Target, a GNAT family acetyltransferase from Bacillota (possibly a single domain): MQILLGTVTENDYAIIAHLKNKKDSEGLFEGEYYEDSLRRLRRIPNYNPDFEMIARTDEDEIVGHILLMEEMIINGEDLQRPLMIKSLSVKEDYREYGIGKALVEAVESRAKEAGYNEIIVEGEPEYFRSLGFVPLSNYSVEVPDDEDIDQFSIFLLWDSLDACPQGKLVLENI

Starting minibinder, 78 residues: GEVTADDLVEELARRGFPVRIALRRFQAGRHLFMTIEVEFEDERTGRTRKLYFAFSADETVEQVADAIARAIRRAQRQ

Predicted structure:
């Protein structure tokens, strides 16, 4: 099996929406990312197409998708801007082939090149632990009152950081 | 044998595609896989570019090199 990962184009949006209409593993990144939700995220000013990627087979079938959005951690006057995985989907027939891991590794590489320090995700903490993420609760980061910190994981993009993640995580501007 | 990053670099260089390769292996369920990051210099622009792949671990050096070479050629035509 041969999978190429690449940046999304507008021609791909309808096919990506069909990936979202199939249930991933129950609870996996569910956030409620239907077609309308992805369309809204792409219109937010902090959307960056470099952080929306797809996986294609050698027959040009789109079988996987990932989207990251920049969020904020606010600590008094200090501001950190982590990336957050908003969507990670793999077609059911293509699960168990490591496509999700490949998508995460590709965006980690792009995030490092862009100068980001961390990636945060909500949901599936055991899955993301297997990808090298750690509990967000290891750091002095507060999540919104209606969220469960134990559902959040974080990946530090560098072996050492000038400043550790610290403060209040503010999710999504729209 | 097992495909290595060095095998791929040598094979692609022989085909006229100088690259750098990061290759990682992992098990997903019952299946073994490779993730491959390929870094190359775009001949038209002189810029360093990256491509990302996933391959089943049973792909040969020739099969992986074929896919990488095709993707580099396609990327440089864009």
């Amino acid at each position: 099996m041969q999978i190429l990962l690449g940046t999304v184009t507008e021609n791909d949006y309808a096919i990506i929406a069909h990936l979202k209409n199939k249930k991933d593993s129950e609870g996996l990144f569910e956030g409620e990312y239907y077609e309308d939700s992805l369309r809204r995220l792409r219109r937010i000013p902090n959307y960056n197409p470099d952080f929306e990627m797809i996986a294609r087979t050698d027959e040009d079938e789109i079988v996987g998708h990932i989207l990251l959005m920049e969020e904020m951690i606010i600590n008094g006057e200090d501001l950190q801007r982590p990336l957050m995985i908003k969507s990670l989907s793999v077609k059911e027939d293509y699960r168990e082939y490591g496509i999700g891991k490949a998508l995460v590794e590709a965006v980690e590489s792009r995030a490092k090149e862009a100068g980001y320090n961390e990636i945060i995700v909500e949901g599936e903490p055991e899955y993301f632990r297997s990808l090298g993420f750690v509990p967000l609760s290891n750091y002095s980061v507060e999540v919104p009152d209606d969220e469960d910190i134990d559902q959040f994981s974080i990946f530090l993009l560098w072996d050492s950081l000038d400043a550790c993640p610290q403060g209040k995580l503010v999710l999504e501007n729209i | 044998g097992e495909v290595t990053a060095d095998d791929l670099v040598e094979e692609l260089a022989r085909r006229g595609f100088p690259v750098r390769i990061a290759l990682r292996r992992f098990q997903a369920g019952r299946h073994l896989f490779m993730t491959i990051e390929v870094e190359f210099e775009d001949e038209r622009t002189g810029r360093t570019r990256k491509l990302y792949f996933a391959f089943s671990a049973d792909e040969t050096v020739e099969q992986v090199a074929d896919a990488i070479a095709r993707a580099i050629r396609r990327a440089q035509r864009q």

The binder's third strand pairs with the target's first, around target Ile3 and Leu5. Its other strands face the target's Glu96–Gly98 loop and the following helix, out to Glu113. All structures here are predicted, and the binding outcomes are computed from them rather than measured.

Every change is in the binder, and each variant is built on and compared with the reference, the best design so far.

What do p.Leu8Val and p.Thr35Phe do together?

Prediction: Affinity increases greatly, and this variant becomes the reference. On strand 2, Phe35 gives up threonine's hydrogen bond to target Glu105 but extends its packing to target Leu5 and Ala106. Covering this nonpolar patch probably helps, although Val8, away from the interface, is not tested separately.

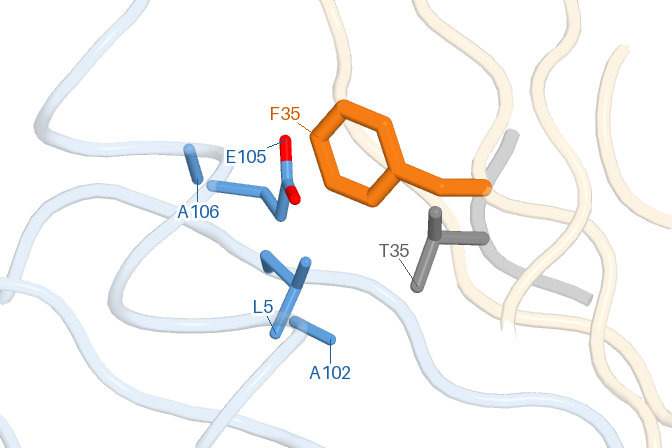
p.Thr35Phe near target Leu5, Ala102, Glu105 and Ala106, with the old side chain gray, the new one orange and target residues blue. Throughout, dashed lines are the polar contacts of just the one model drawn; some don't hold up in repeat predictions, and the text doesn't count them.

How do p.Tyr52Phe and p.Arg74Glu fare?

Prediction: Binding is essentially unchanged, and the reference stays. Phe52 keeps tyrosine's strand pairing and packing, suggesting that the hydroxyl is dispensable here. In helix 2, Glu74 loses a salt bridge to target Asp60 at no apparent net cost.

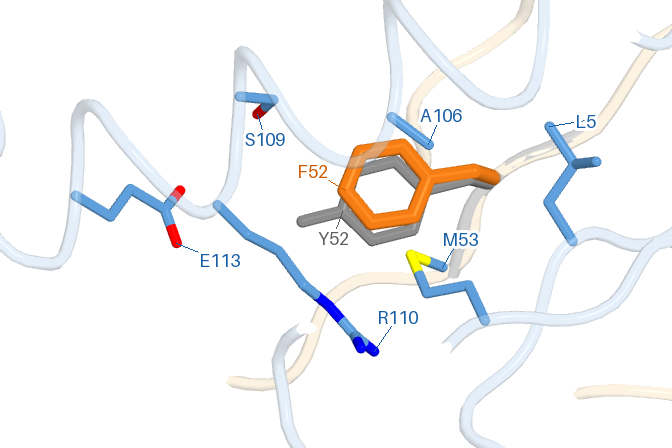
p.Tyr52Phe among target Leu5, Met53, Ala106, Ser109 and Arg110.

What follows from p.Ala54Leu?

Prediction: The complex is stabilized, making this the new reference. Strand 3 residue 54 keeps its backbone bond to target Ile3 and now reaches target Met1, Gly98, Ile99 and Ala102. Leucine seems to fill a hydrophobic space that alanine leaves empty.

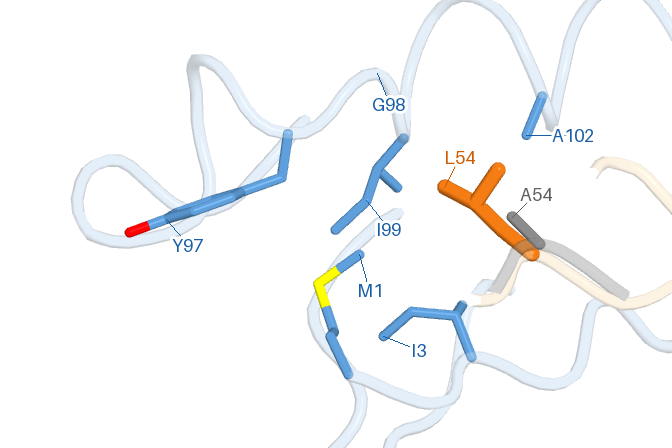
p.Ala54Leu beside target Met1, Ile3, Gly98, Ile99 and Ala102.

What about p.Phe35Tyr with p.Phe53Val?

Prediction: Binding is impaired, so neither change is kept. Tyr35 hydrogen-bonds to the backbone of target Ala106 but leaves target Leu5. On strand 3, the smaller Val53 only grazes target Leu4, where phenylalanine rests firmly.

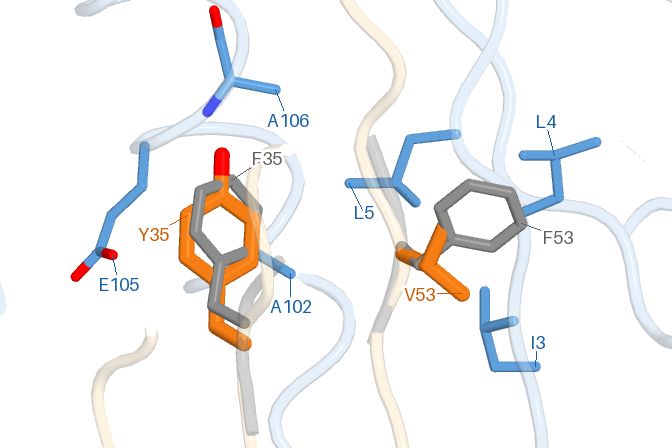
p.Phe35Tyr and p.Phe53Val with target Leu4, Leu5 and Ala106.

How does the model judge p.Phe26Tyr, p.Lys50His, p.Tyr52Phe and p.Phe53Met?

Prediction: This variant is less likely to bind and is set aside. His50 loses lysine's salt bridge to target Glu113, and Phe52 cannot hydrogen-bond to target Ser109. Tyr26 exchanges packing on target Gly98 for hydrogen bonds to the target backbone, while Met53 of the binder still meets target Leu4. No single cause is isolated.

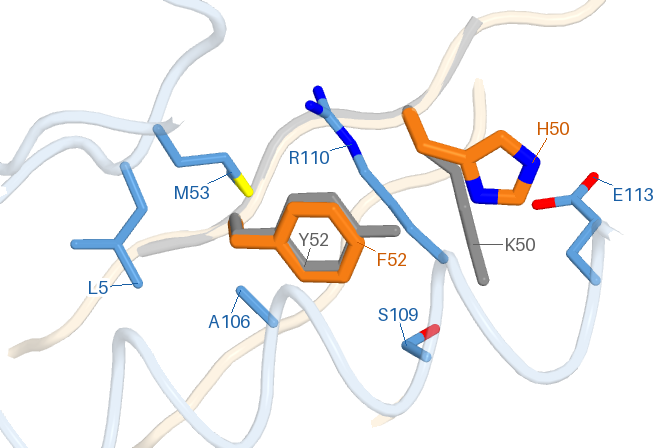
p.Tyr52Phe and p.Lys50His near target Leu5, Ser109 and Glu113.

What happens with p.Phe26Asn, p.Phe35Leu, p.Lys50Met and p.Arg70Phe?

Prediction: Affinity decreases sharply, and the reference stands. Leu35 touches only target Glu105, while Met50 and Phe70 find no stable partner. Asn26 hydrogen-bonds to target Lys101 and Glu105, which apparently cannot offset losing two aromatic rings and a salt bridge.

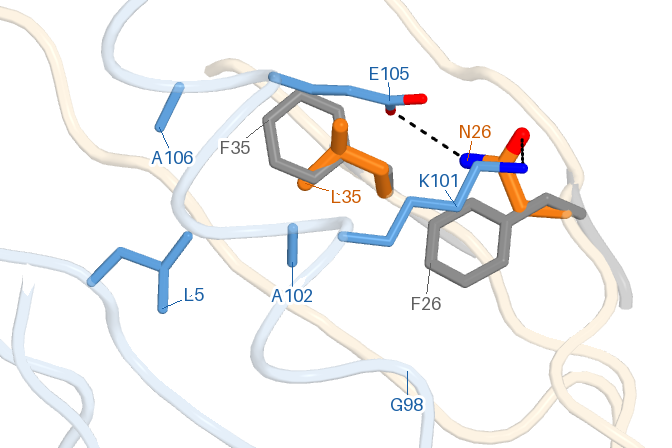
p.Phe35Leu and p.Phe26Asn near target Gly98, Lys101, Ala102 and Glu105.

Where do p.Ala22Leu, p.Arg24Lys, p.Ala28Glu and p.Arg77Ala lead?

Prediction: Binding improves, and all four enter the reference. On strand 1, Glu28 reaches further than alanine, lying against target Glu96 and Gly98 and hydrogen-bonding to the latter's backbone. Lys24 preserves the salt bridge to target Glu105, and residues 22 and 77 have no lasting target contact. Glu28 is a plausible contributor, but its share is unknown.

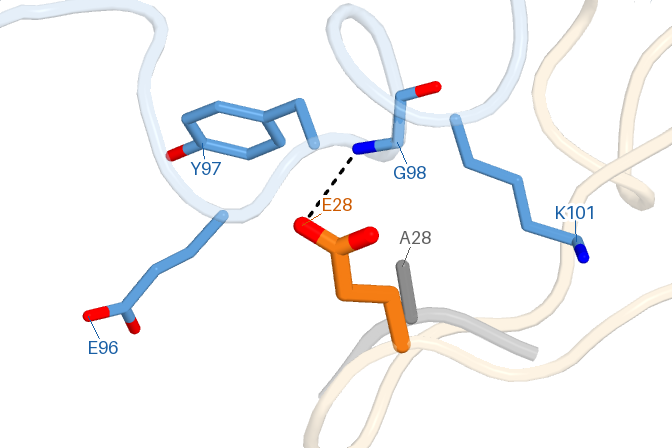
p.Ala28Glu beside target Glu96, Tyr97 and Gly98.

What is the effect of p.Phe35Trp and p.Glu37Asp?

Prediction: They destabilize the complex and are dropped. The bulkier Trp35 hydrogen-bonds to the backbone of target Ala102 but misses target Leu5. Asp37, one carbon shorter than glutamate, loses the hydrogen bond to target Ser109, perhaps for lack of reach.

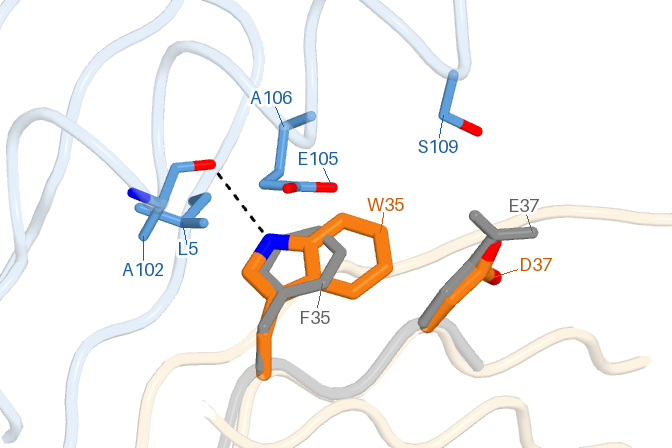
p.Phe35Trp and p.Glu37Asp facing target Leu5, Ala102 and Ser109.

How about p.Glu28Gln, p.Phe33Leu, p.Phe53His and p.Glu59Thr?

Prediction: Affinity decreases, leaving the reference in place. Gln28 lacks the bond to target Gly98, Leu33 only brushes target Met1 and Tyr97, and loop residue Thr59 loses glutamate's hydrogen bonds to target Met1 and Gln2. His53 still contacts target Leu4. Several small losses may add up.

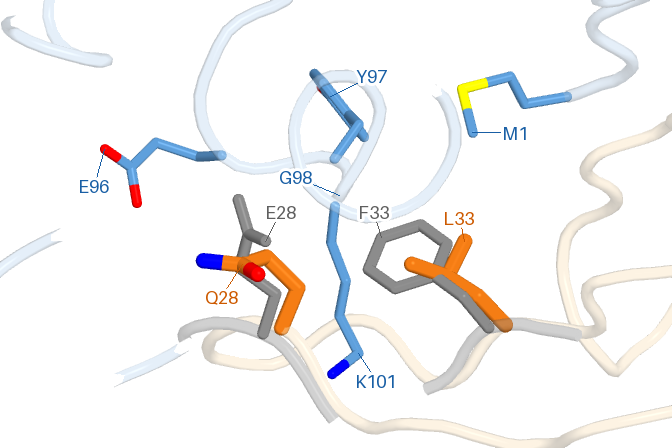
p.Glu28Gln and p.Phe33Leu near target Met1, Tyr97 and Gly98.

What does p.Phe35Tyr do alone?

Prediction: The variant is about as likely to bind as the reference, which is retained. Tyr35 loses target Leu5 but covers target Ala102, Glu105 and Ala106, bonding to the Ala106 backbone. This tolerance points to p.Phe53Val as the likelier liability in their earlier pairing.

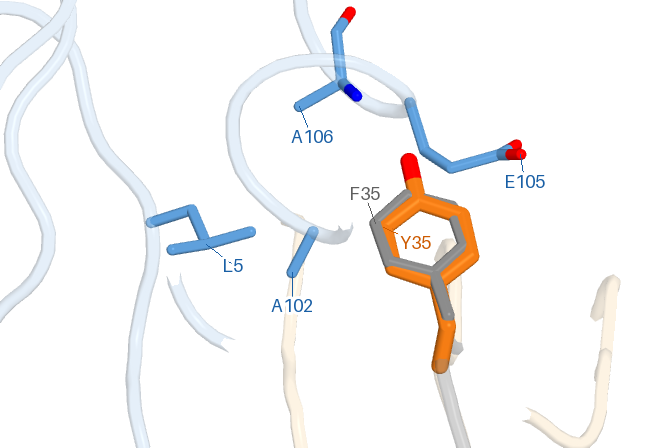
p.Phe35Tyr against target Leu5, Ala102, Glu105 and Ala106.

What comes of p.Asp6Arg with p.Phe35His?

Prediction: The complex is strongly destabilized, and both are discarded. His35 hydrogen-bonds to target Glu105 but leaves target Leu5 and Ala106, and binder Lys24 loses its salt bridge. A smaller, polar ring probably suits this patch poorly, though Arg6, outside the interface, could also contribute.

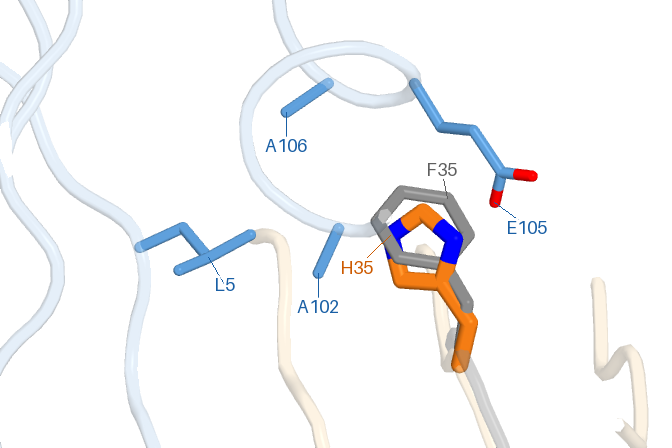
p.Phe35His near target Leu5, Ala102, Glu105 and Ala106.

And p.Phe35Glu by itself?

Prediction: Binding is impaired, so Phe35 stays. Glutamate gives up all of the ring's packing and brings a negative charge close to target Glu105, where repulsion is likely.

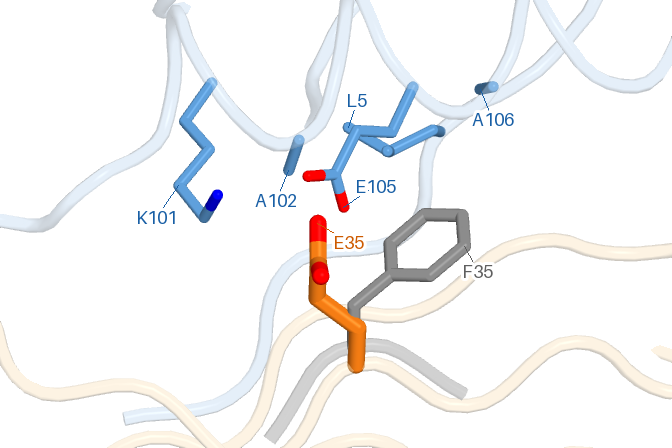
p.Phe35Glu with target Leu5, Lys101, Ala102 and Glu105.

How does the complex respond to p.Glu28Lys and p.Leu54Glu?

Prediction: The variant is far less likely to bind and is not adopted. The binder takes a different pose, with Lys28 against target Pro144 and Ile174, and Glu54 forming a salt bridge with target Lys168. A charge in leucine's hydrophobic space may disfavor the original arrangement, as may the charge reversal at 28.

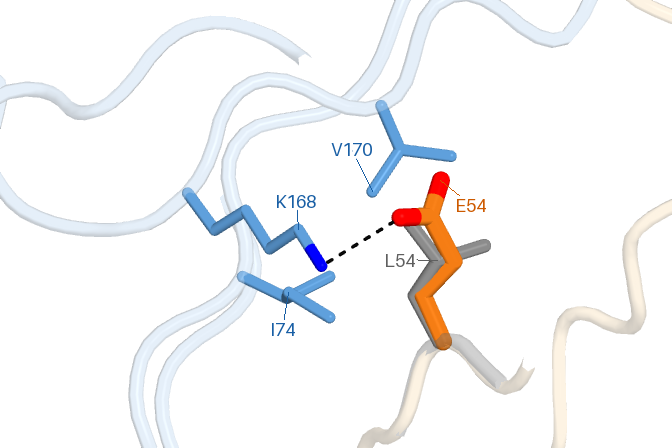
p.Leu54Glu near target Ile74, Lys168 and Val170, with the old binder overlaid on the new pose.

What results from p.Phe26Glu, p.Phe35His, p.Leu54Trp and p.Phe55Tyr?

Prediction: Affinity decreases steeply, and none is carried forward. Glu26 gains a salt bridge to target Lys101 but sits near the like-charged target Glu105. His35 again covers less of the helix, Trp54 loses target Met1 and Ile99, and Tyr55 stays on target Gln2. Reduced nonpolar packing is one possible explanation.

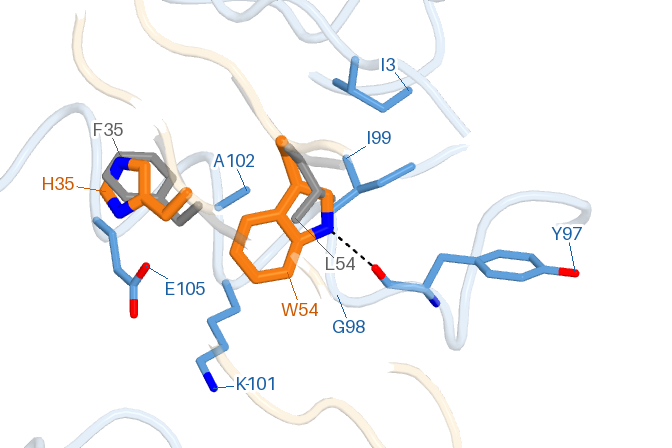
p.Leu54Trp and p.Phe35His among target Ile3, Ile99, Ala102 and Glu105.

What do p.Phe33Ile and p.Lys50Asn bring?

Prediction: The pair destabilizes the complex, and the reference holds. On strand 2, Ile33 loses target Met1 and hardly reaches target Tyr97. The short, neutral Asn50 cannot replace lysine's salt bridge to target Glu113. Either loss could matter.

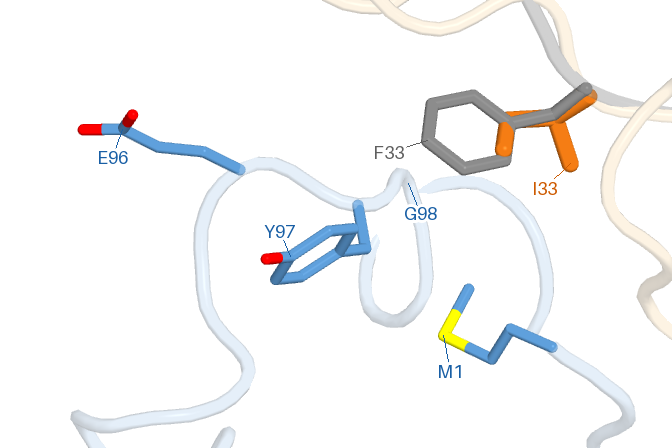
p.Phe33Ile beside target Met1 and Tyr97.

How do p.Phe33Leu, p.Tyr52Ser, p.Phe53Asn and p.Glu59Arg compare with the reference?

Prediction: Binding is severely impaired, so they are left behind. Ser52 still pairs with target Leu5 but loses target Met53, Ala106, Ser109 and Arg110. Leu33, Asn53 and Arg59 make only glancing contacts. Backbone pairing seems insufficient without the surrounding side-chain contacts.

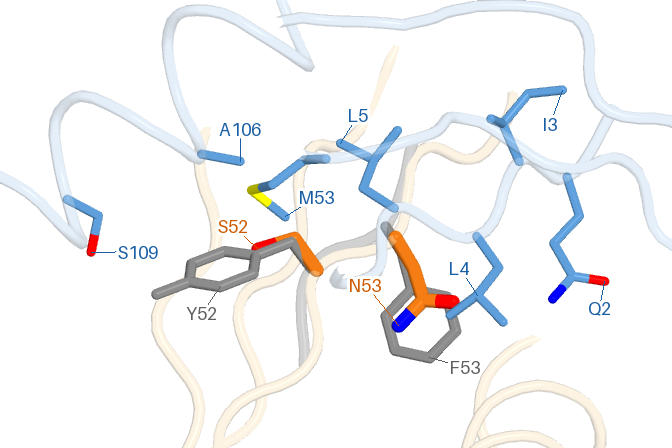
p.Tyr52Ser and p.Phe53Asn near target Leu4, Leu5, Met53 and Ala106.

What does p.Phe55Tyr do in isolation?

Prediction: Affinity decreases greatly, and Phe55 is kept. Both rings lie against target Gln2, so the local contacts do not explain the drop. Elsewhere, binder Phe26 and Glu28 lose interactions with target Gly98, and Leu54 loses packing on target Ile3, hinting at a subtle shift.

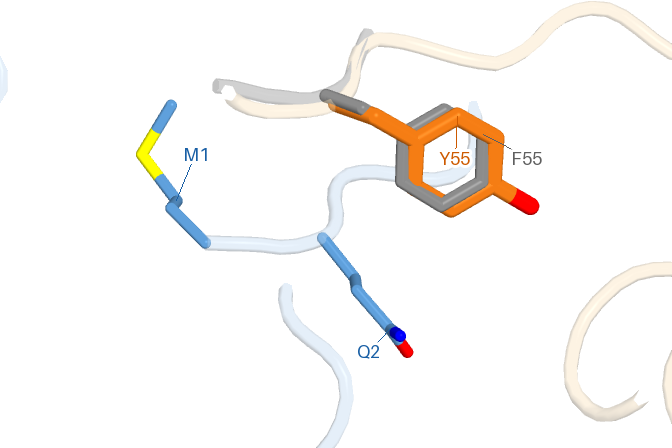
p.Phe55Tyr beside target Met1 and Gln2.

What happens when p.Phe26Tyr joins p.Phe35Ser?

Prediction: The model finds binding much less likely, and the reference is unchanged. Ser35 hydrogen-bonds to target Glu105 but leaves the nonpolar patch uncovered, much like the starting threonine. Tyr26 again swaps packing on target Gly98 for a backbone hydrogen bond. Losing the ring at 35 is probably costly, though the changes are not separated.

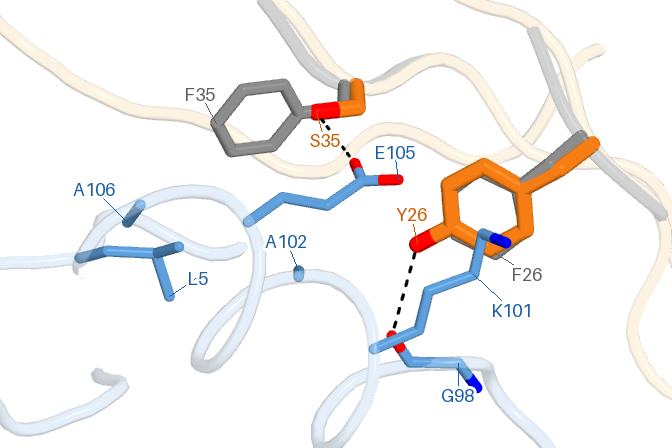
p.Phe26Tyr and p.Phe35Ser near target Leu5, Gly98, Lys101 and Glu105.

The best design overall carries p.Leu8Val, p.Ala22Leu, p.Arg24Lys, p.Ala28Glu, p.Thr35Phe, p.Ala54Leu and p.Arg77Ala. It has a confidently modelled interface and is predicted to bind far better than the start.

Its sequence: GEVTADDVVEELARRGFPVRILLKRFQEGRHLFMFIEVEFEDERTGRTRKLYFLFSADETVEQVADAIARAIRRAQAQ

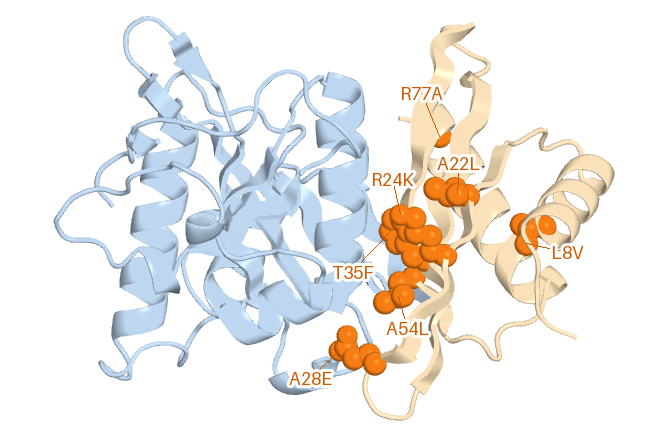
The whole final complex, with the target pale blue, the binder pale orange and side chains that differ from the start as orange spheres.

For this target, the predictions favor a binder strand paired with target Met1, Ile3 and Leu5, backed by nonpolar packing against the neighboring helix. Binder position 35 suits phenylalanine or tyrosine over target Ala102 and Ala106, and position 54 suits leucine beside target Ile99. The favored designs also keep an aromatic ring at 52 and phenylalanine at 26, 33, 53 and 55, although of these only 55 is tested alone.

Around this core, the best design places binder Lys24, Lys50 and Arg74 opposite target Glu105, Glu113 and Asp60, the last pairing apparently optional. Binder Glu28, Glu37 and Glu59 supply hydrogen bonds to target Gly98, Ser109 and Met1/Gln2, respectively.

The predictions argue against small or charged residues at binder 35 and tyrosine at 55. With less certainty, they also disfavor charge or extra bulk at 54, shrinking the other aromatic side chains, and removing Lys50. Trading broad packing for a hydrogen bond generally brings no predicted gain.